The target is a VCBS repeat-containing protein, with the sequence: MIIQLMKNRLLLSTCLLLISNSNFAQTPQVPKADTDAIFKAAGFTKSKKGWKSDCSVGEITAYADLNGDGLKDAIVSDYGTMCYGNTGIGYYIVSQQKNGKWKQLFSNSGIPEFLKMTGKNGWPDIENGGPGFCFAVYRWDGQAYKVNRYEYEGKACEL

The starting binder is a nanobody, numbered sequentially along its chain: EVKLVESGGGLVQPGGSLRLSCAASGFLFGSYTTAWYRQTPGKQRDLVADIPPSGRLSYGDSVKGRFTISRDNTKNTVYLQMNSLKPEDTAVYYCTASLFRLSLSFDDNVSWGQGTQVTVSS

This is the structural model for those sequences.
């Protein structure tokens, strides 16, 4: 009698997990509610051609938990040499807060790369890459990302 | 989120070449670092090569000059061209994608393939 009850509970648990994973796997890569909130927090305005900045139509180029708090974060990117110089790329880092609202933490021109070293609250250091051989590495101080050091290929360098 | 499938492994003689492919079935976000790792029997996984979004490639010391990593975003595919293969290159090769330069996190921002066997033997 106990063995039959355990088998039935395991089967129900397995079925529920499979159904949940299947439904989530068929959802768009970024849920629509998060998409709108991410672009708004990044300072973009909805238009018929998509979400626009003063520069161009943006896209979400990352959607993940960046600081390990279990909440999703995102990167919005857009393009244009008139706005961003020779890299031609701008990016906007936004974070989901515990109250469900999204907040912009950082923006820059260039190509962000996250490093294993962290600042406050689990936020990873950001190397701001692009053309050149010596890049600013930004660290979260609890309120903002600030230049902490300069590196090239993991080694200290000077501008 | 991203499912990765490696292919192109097999048996090859020393000095031979193979090209590994890693097809992503989901969207591969532009800010992700992609990488190849390998695991030899009885050892930990080692970084073989990575492509960060900057395009500044990194290679493990033992493969520099012999292996080339590349990425085709229009096909959501990562490649590893392996030349001048040696018996010590025998391993299971894994493709990964992550927002971090080192693709070692096993949370929401890491995807791993199933691996493809490369065997270099005479």

All structures and changes in binding described here are computational predictions, and none has been measured in the laboratory.

The first step makes the swap S54→R in the binder's CDR2, and computed binding goes down sharply. The serine only grazes target residues I111 and E113. An arginine might be expected to pair with that glutamate, but the variant cannot be placed reliably on the target, so the long side chain may simply lack room. The starting design remains the current lead.

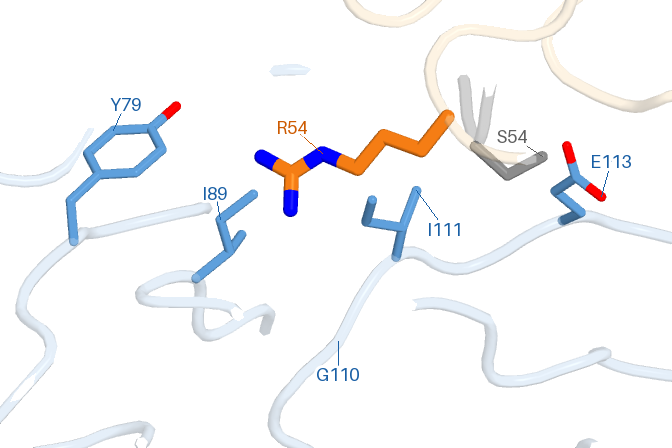
S54→R overlaid on the earlier pose near target I111 and E113, with the old side chain gray, the new one orange and target residues blue. In every panel, a dashed line is a polar contact in that particular model; only those that persist from model to model count as bonds in the text.

The second step combines F100→V and D108→W in CDR3, and is predicted to impair binding. Binder F100 rests against target F114 and P124, whereas D108 has no lasting partner. Valine is hydrophobic but probably too short to replace the ring. The variant's pose is uncertain, however, and the tryptophan could also contribute.

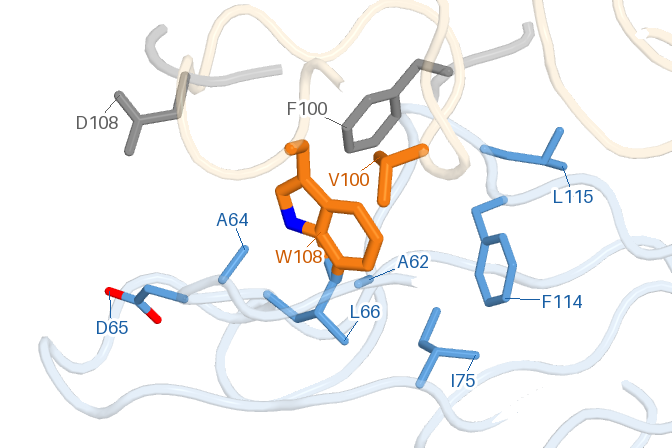
F100→V and D108→W, with target residues including L66, F114 and L115.

With S54→I in CDR2 and L99→F in CDR3, the modelled interface deteriorates greatly. In the current lead, L99 lies against target A62 and L66, and S54 sits at the margin of target I111 and E113. Both swaps add bulk, which suggests crowding, although no dependable structure shows where it would arise.

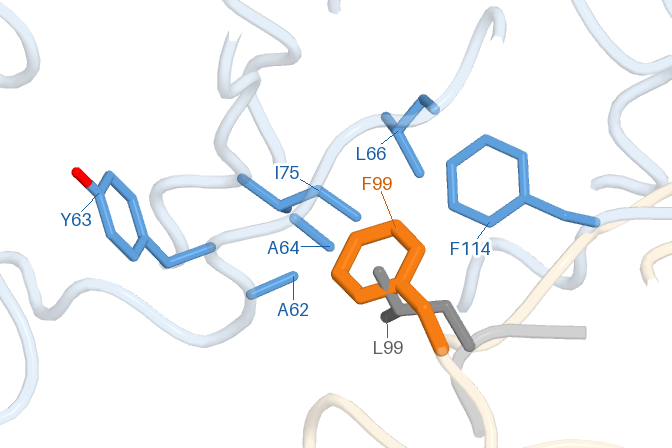
L99→F superimposed on the earlier pose, near target A62, L66 and F114.

Next comes R101→K in CDR3, and the predicted effect is negative. The arginine forms salt bridges with target E113 and E127, while its backbone hydrogen-bonds to that of target F114. Lysine retains the charge, yet the variant finds no convincing pose. Arginine's longer reach and broad guanidinium group may be better suited to spanning these glutamates.

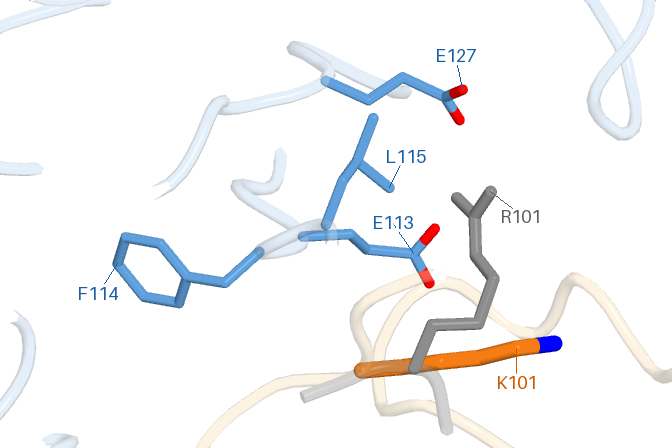
R101→K on the earlier pose, with target E113, F114, L115 and E127.

The same exchange in CDR2, R56→K, gives a variant predicted to bind more weakly. Binder R56 only brushes the target loop residues G130 and G132, and the lysine's position is unresolved. Such light contacts do not explain the loss.

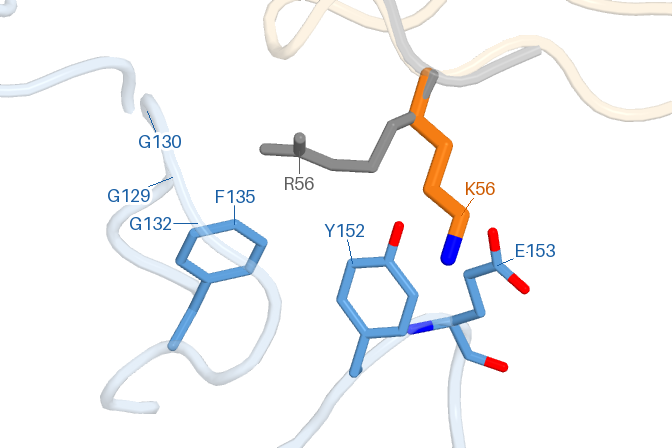
R56→K on the earlier pose, near target G130, G132, F135 and E153.

In CDR1, F29→V makes computed binding go down. The binder's phenylalanine covers a largely nonpolar patch formed by target V30, I60, T61 and A62. The variant has no trustworthy pose, but a small branched side chain would presumably bury less of this surface than an aromatic ring.

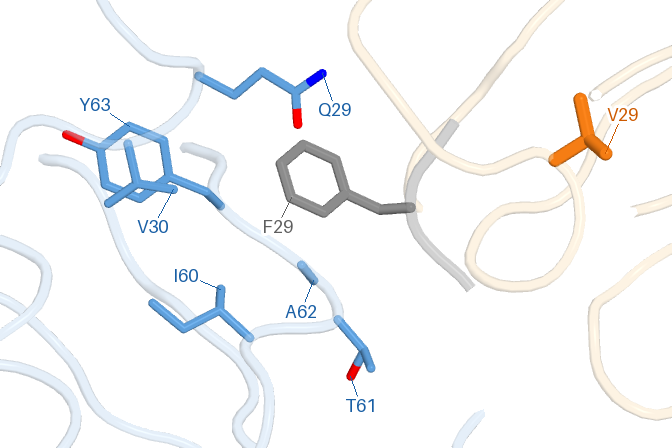
F29→V overlaid on the earlier pose, beside target V30, I60, T61 and A62.

The swap P53→L in CDR2 is predicted to impair binding severely. The proline makes only glancing contact with target I111, P112 and E113, and the leucine variant cannot be positioned with confidence. Because proline restricts the backbone, its value may lie in shaping the loop more than in touching the target.

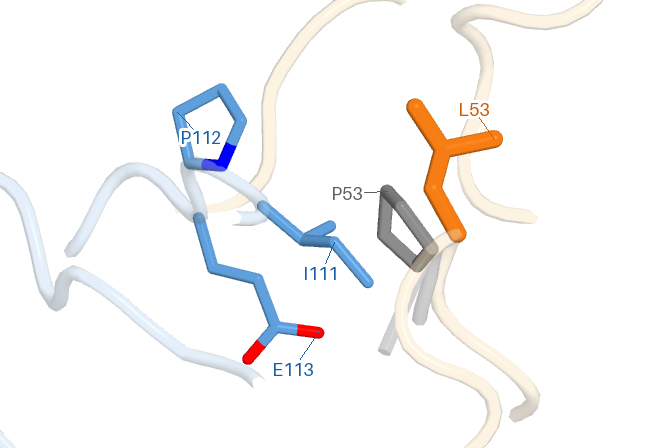
P53→L on the earlier pose, with target I111, P112 and E113.

When L99→Y is made alone in CDR3, the modelled interface deteriorates markedly. The leucine's fit against target A62 and L66 gives way to a poorly defined complex. A rigid ring with a polar hydroxyl may be too much for this aliphatic patch, a reading consistent with the earlier variant containing L99→F.

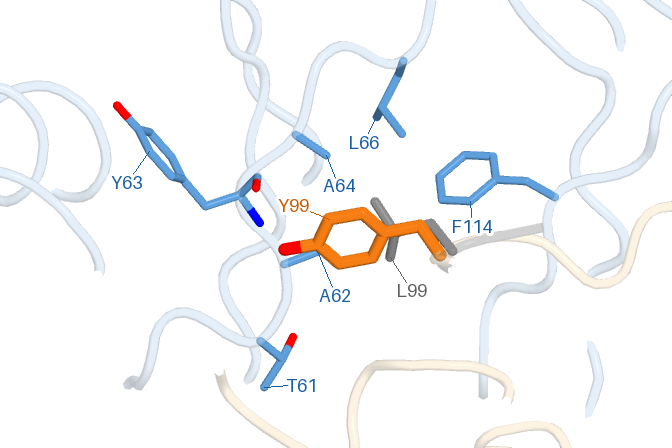
L99→Y superimposed on the earlier pose, near target A62, A64 and L66.

The next step pairs D108→W with N109→W in CDR3, and the predicted effect is strongly negative. Binder N109 hydrogen-bonds to the backbone of target D65, while D108 makes no consistent contact. Losing that bond or accommodating adjacent bulky rings could each be costly, and the uncertain pose does not distinguish between them.

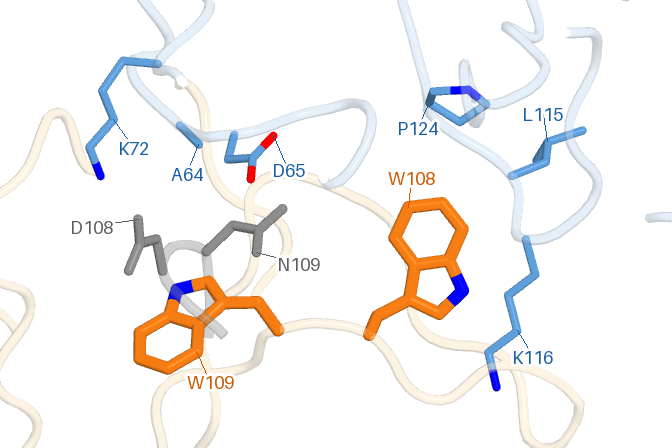
D108→W and N109→W on the earlier pose, near target D65, K72 and K116.

Combining P53→N in CDR2 with F100→P in CDR3 sends computed binding far down. The binder gives up both the proline near target I111 and the ring that meets target F114 and P124, and no clear pose remains. Removing a proline from one loop and adding one to another could also distort both.

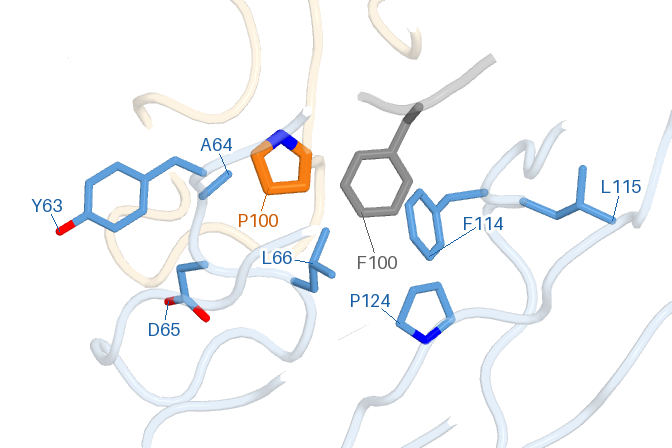
F100→P overlaid on the earlier pose, beside target L66, F114 and P124.

A variant carrying F27→Q and F29→N in CDR1 is predicted to bind more weakly. In the current lead, F27 leans on target Q29 and F29 on the patch around target I60. The new amides cannot be located reliably, but the result agrees with F29→V in suggesting that aromatic packing helps this pose. The share due to F27→Q is unknown.

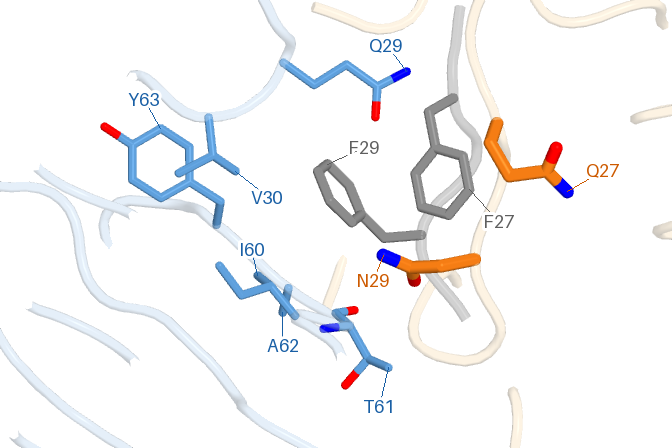
F27→Q and F29→N on the earlier pose, near target Q29, V30 and I60.

With Y32→N in CDR1 and L99→F in CDR3, the predicted effect is large and negative. Binder Y32 and L99 both press against target A62, so the step changes the packing around one small strand residue from both loops. The resulting complex is ill defined. Every variant with an aromatic residue at position 99 has fared badly, although phenylalanine is not tested alone.

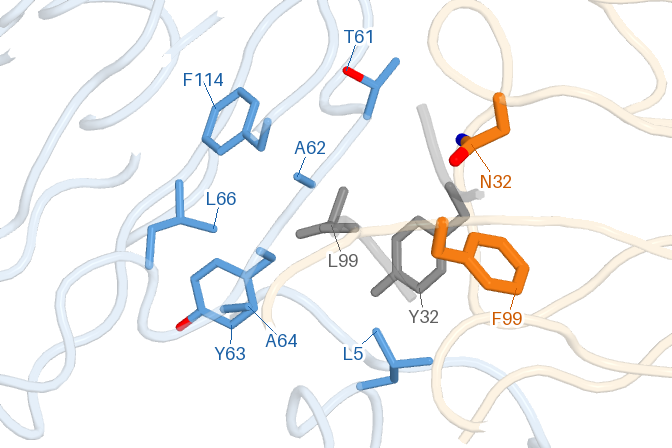
Y32→N and L99→F, with target residues including A62, Y63 and L66.

The CDR3 swap R101→P leaves computed binding about unchanged. The salt bridges to target E113 and E127 disappear, as does the backbone bond to target F114, and the proline makes no persistent contact. The binder adopts a different pose, however, so the tie probably reflects an alternative arrangement and does not show that arginine is dispensable in the original one. The swap is not carried forward.

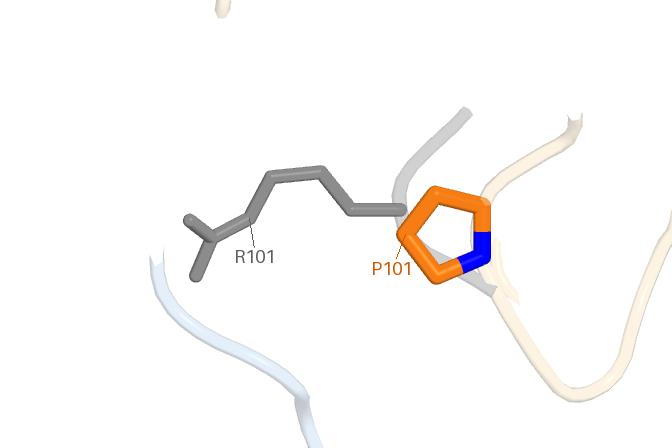
R101→P with the old binder overlaid on the new pose, and no target residue near enough to draw.

In CDR1, G30→N is predicted to impair binding. The glycine scarcely meets target T61, and the variant's placement is doubtful, so the contacts offer little explanation. The loop may need a backbone conformation that glycine adopts more easily.

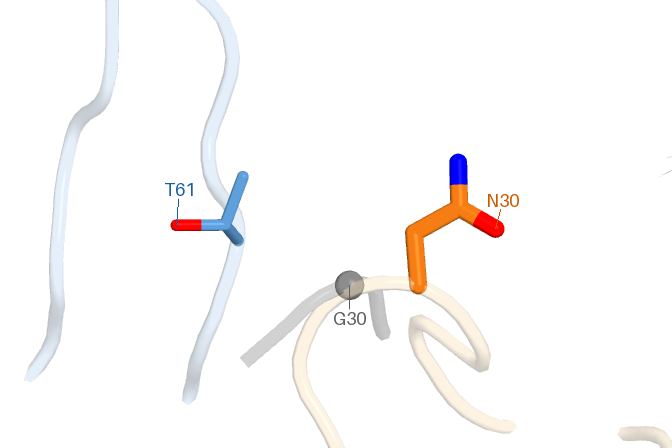
G30→N on the earlier pose, beside target T61.

Under Y32→V in CDR1 and R101→Y in CDR3, computed binding goes down steeply. Valine offers less surface to target A62, and tyrosine cannot form salt bridges with target E113 and E127. Either change could be responsible. Unlike R101→P, this variant settles into no credible alternative pose, and the starting design is still the current lead.

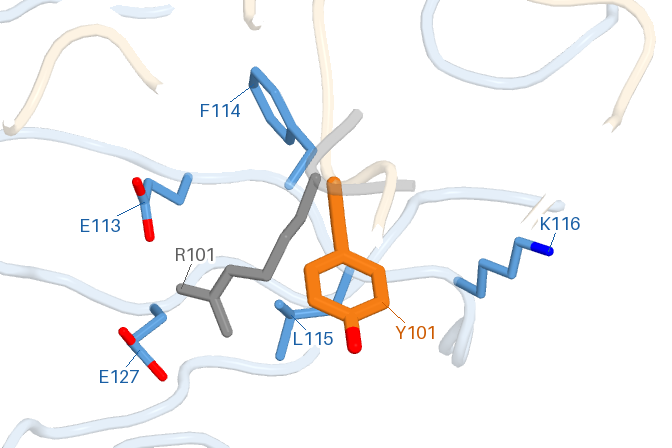
R101→Y superimposed on the earlier pose, near target E113, F114 and E127.

The next step makes P52→R in CDR2, and the modelled interface improves greatly. Where the proline only skims target E113, the arginine forms salt bridges with both E113 and E153. Binder R56 also gains a salt bridge to target E153. The likely explanation is that a long, positively charged side chain now reaches acidic groups that CDR2 had left largely unused. Placement seems to matter as much as charge, given the loss with arginine at nearby position 54. This variant becomes the current lead.

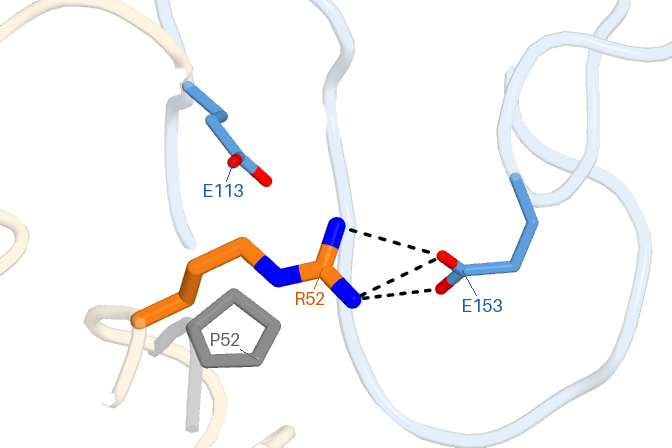
P52→R, with target E113 and E153.

On this background, Y32→D in CDR1 together with F100→V in CDR3 is predicted to impair binding heavily. In the current lead, Y32 contacts target A62 and hydrogen-bonds to the backbone of target Y63, while F100 nestles among target L66, F114 and P124. The variant has no secure pose, which suggests that R52 cannot compensate for the removal of both rings. Neither swap is kept.

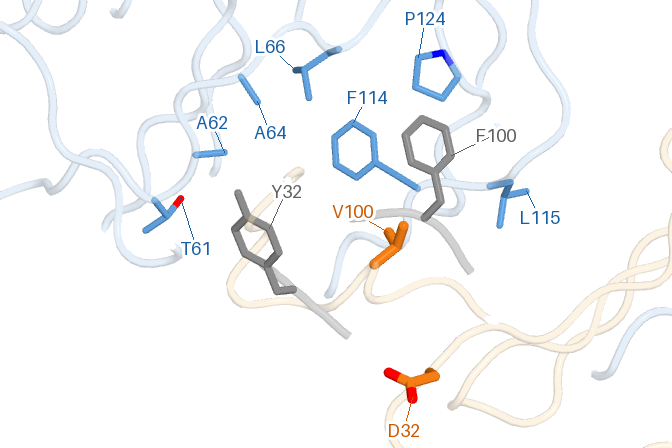
Y32→D and F100→V, with target residues including A62, L66, F114 and P124.

With L104→S and F106→Y in CDR3, the binder is predicted to bind more tightly. Neither position touches the target consistently before or after, so direct contacts do not account for the gain. The pose shifts, and binder R56 acquires a hydrogen bond to the backbone of target G132. More polar side chains may change how the loop settles, but neither swap can be credited individually. Both are retained.

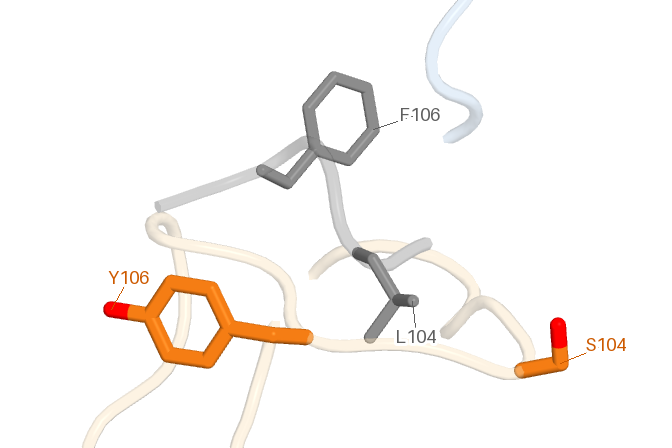
L104→S and F106→Y with the old binder overlaid on the new pose, and no target residue near enough to draw.

The best design of the series therefore carries P52→R, L104→S and F106→Y. It is predicted to bind much more tightly than the start, although confidence in its modelled interface is only moderate. Its sequence is: EVKLVESGGGLVQPGGSLRLSCAASGFLFGSYTTAWYRQTPGKQRDLVADIRPSGRLSYGDSVKGRFTISRDNTKNTVYLQMNSLKPEDTAVYYCTASLFRLSSSYDDNVSWGQGTQVTVSS

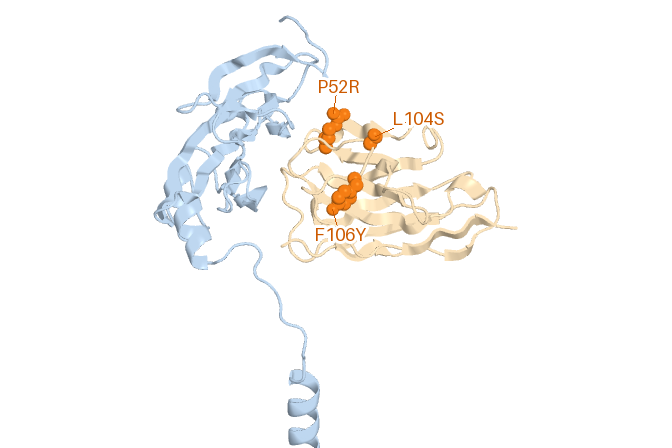
The whole final complex, with the target pale blue, the binder pale orange and the side chains that differ from the start as orange spheres.

Taken together, the predictions favor a binder that brings arginines to the target's acidic surface. In the final model, binder R101 pairs with target E113 and E127 and bonds to the backbone of F114. Binder R52 pairs with target E153 and lies against E113, while binder R56 reaches target G132 and F135. Lysine is a poorer substitute at both 56 and 101. A salt bridge of the opposite polarity joins binder D107 to target K116.

The nonpolar surface appears to call for closely matched shapes: an aromatic ring at binder position 100 against target L66, F114 and P124, leucine at 99 against target A62 and L66, and tyrosine at 32 against target A62. The evidence for positions 32 and 100 comes only from combined swaps. Small residues complete the fit, with binder S31 hydrogen-bonding to target T61 and binder S54 resting on target I111. Away from the interface, the more polar pair S104 and Y106 is preferred.

The predictions argue against bulky residues at binder position 54, aromatic rings at 99 and paired tryptophans at 108 and 109. They also favor keeping G30 and P53, which may shape their loops, and F29, although its packing is seen in the starting pose and is not among the final contacts. Overall, they favor preserving the existing packing and adding positive charge only where it can reach the target's glutamates.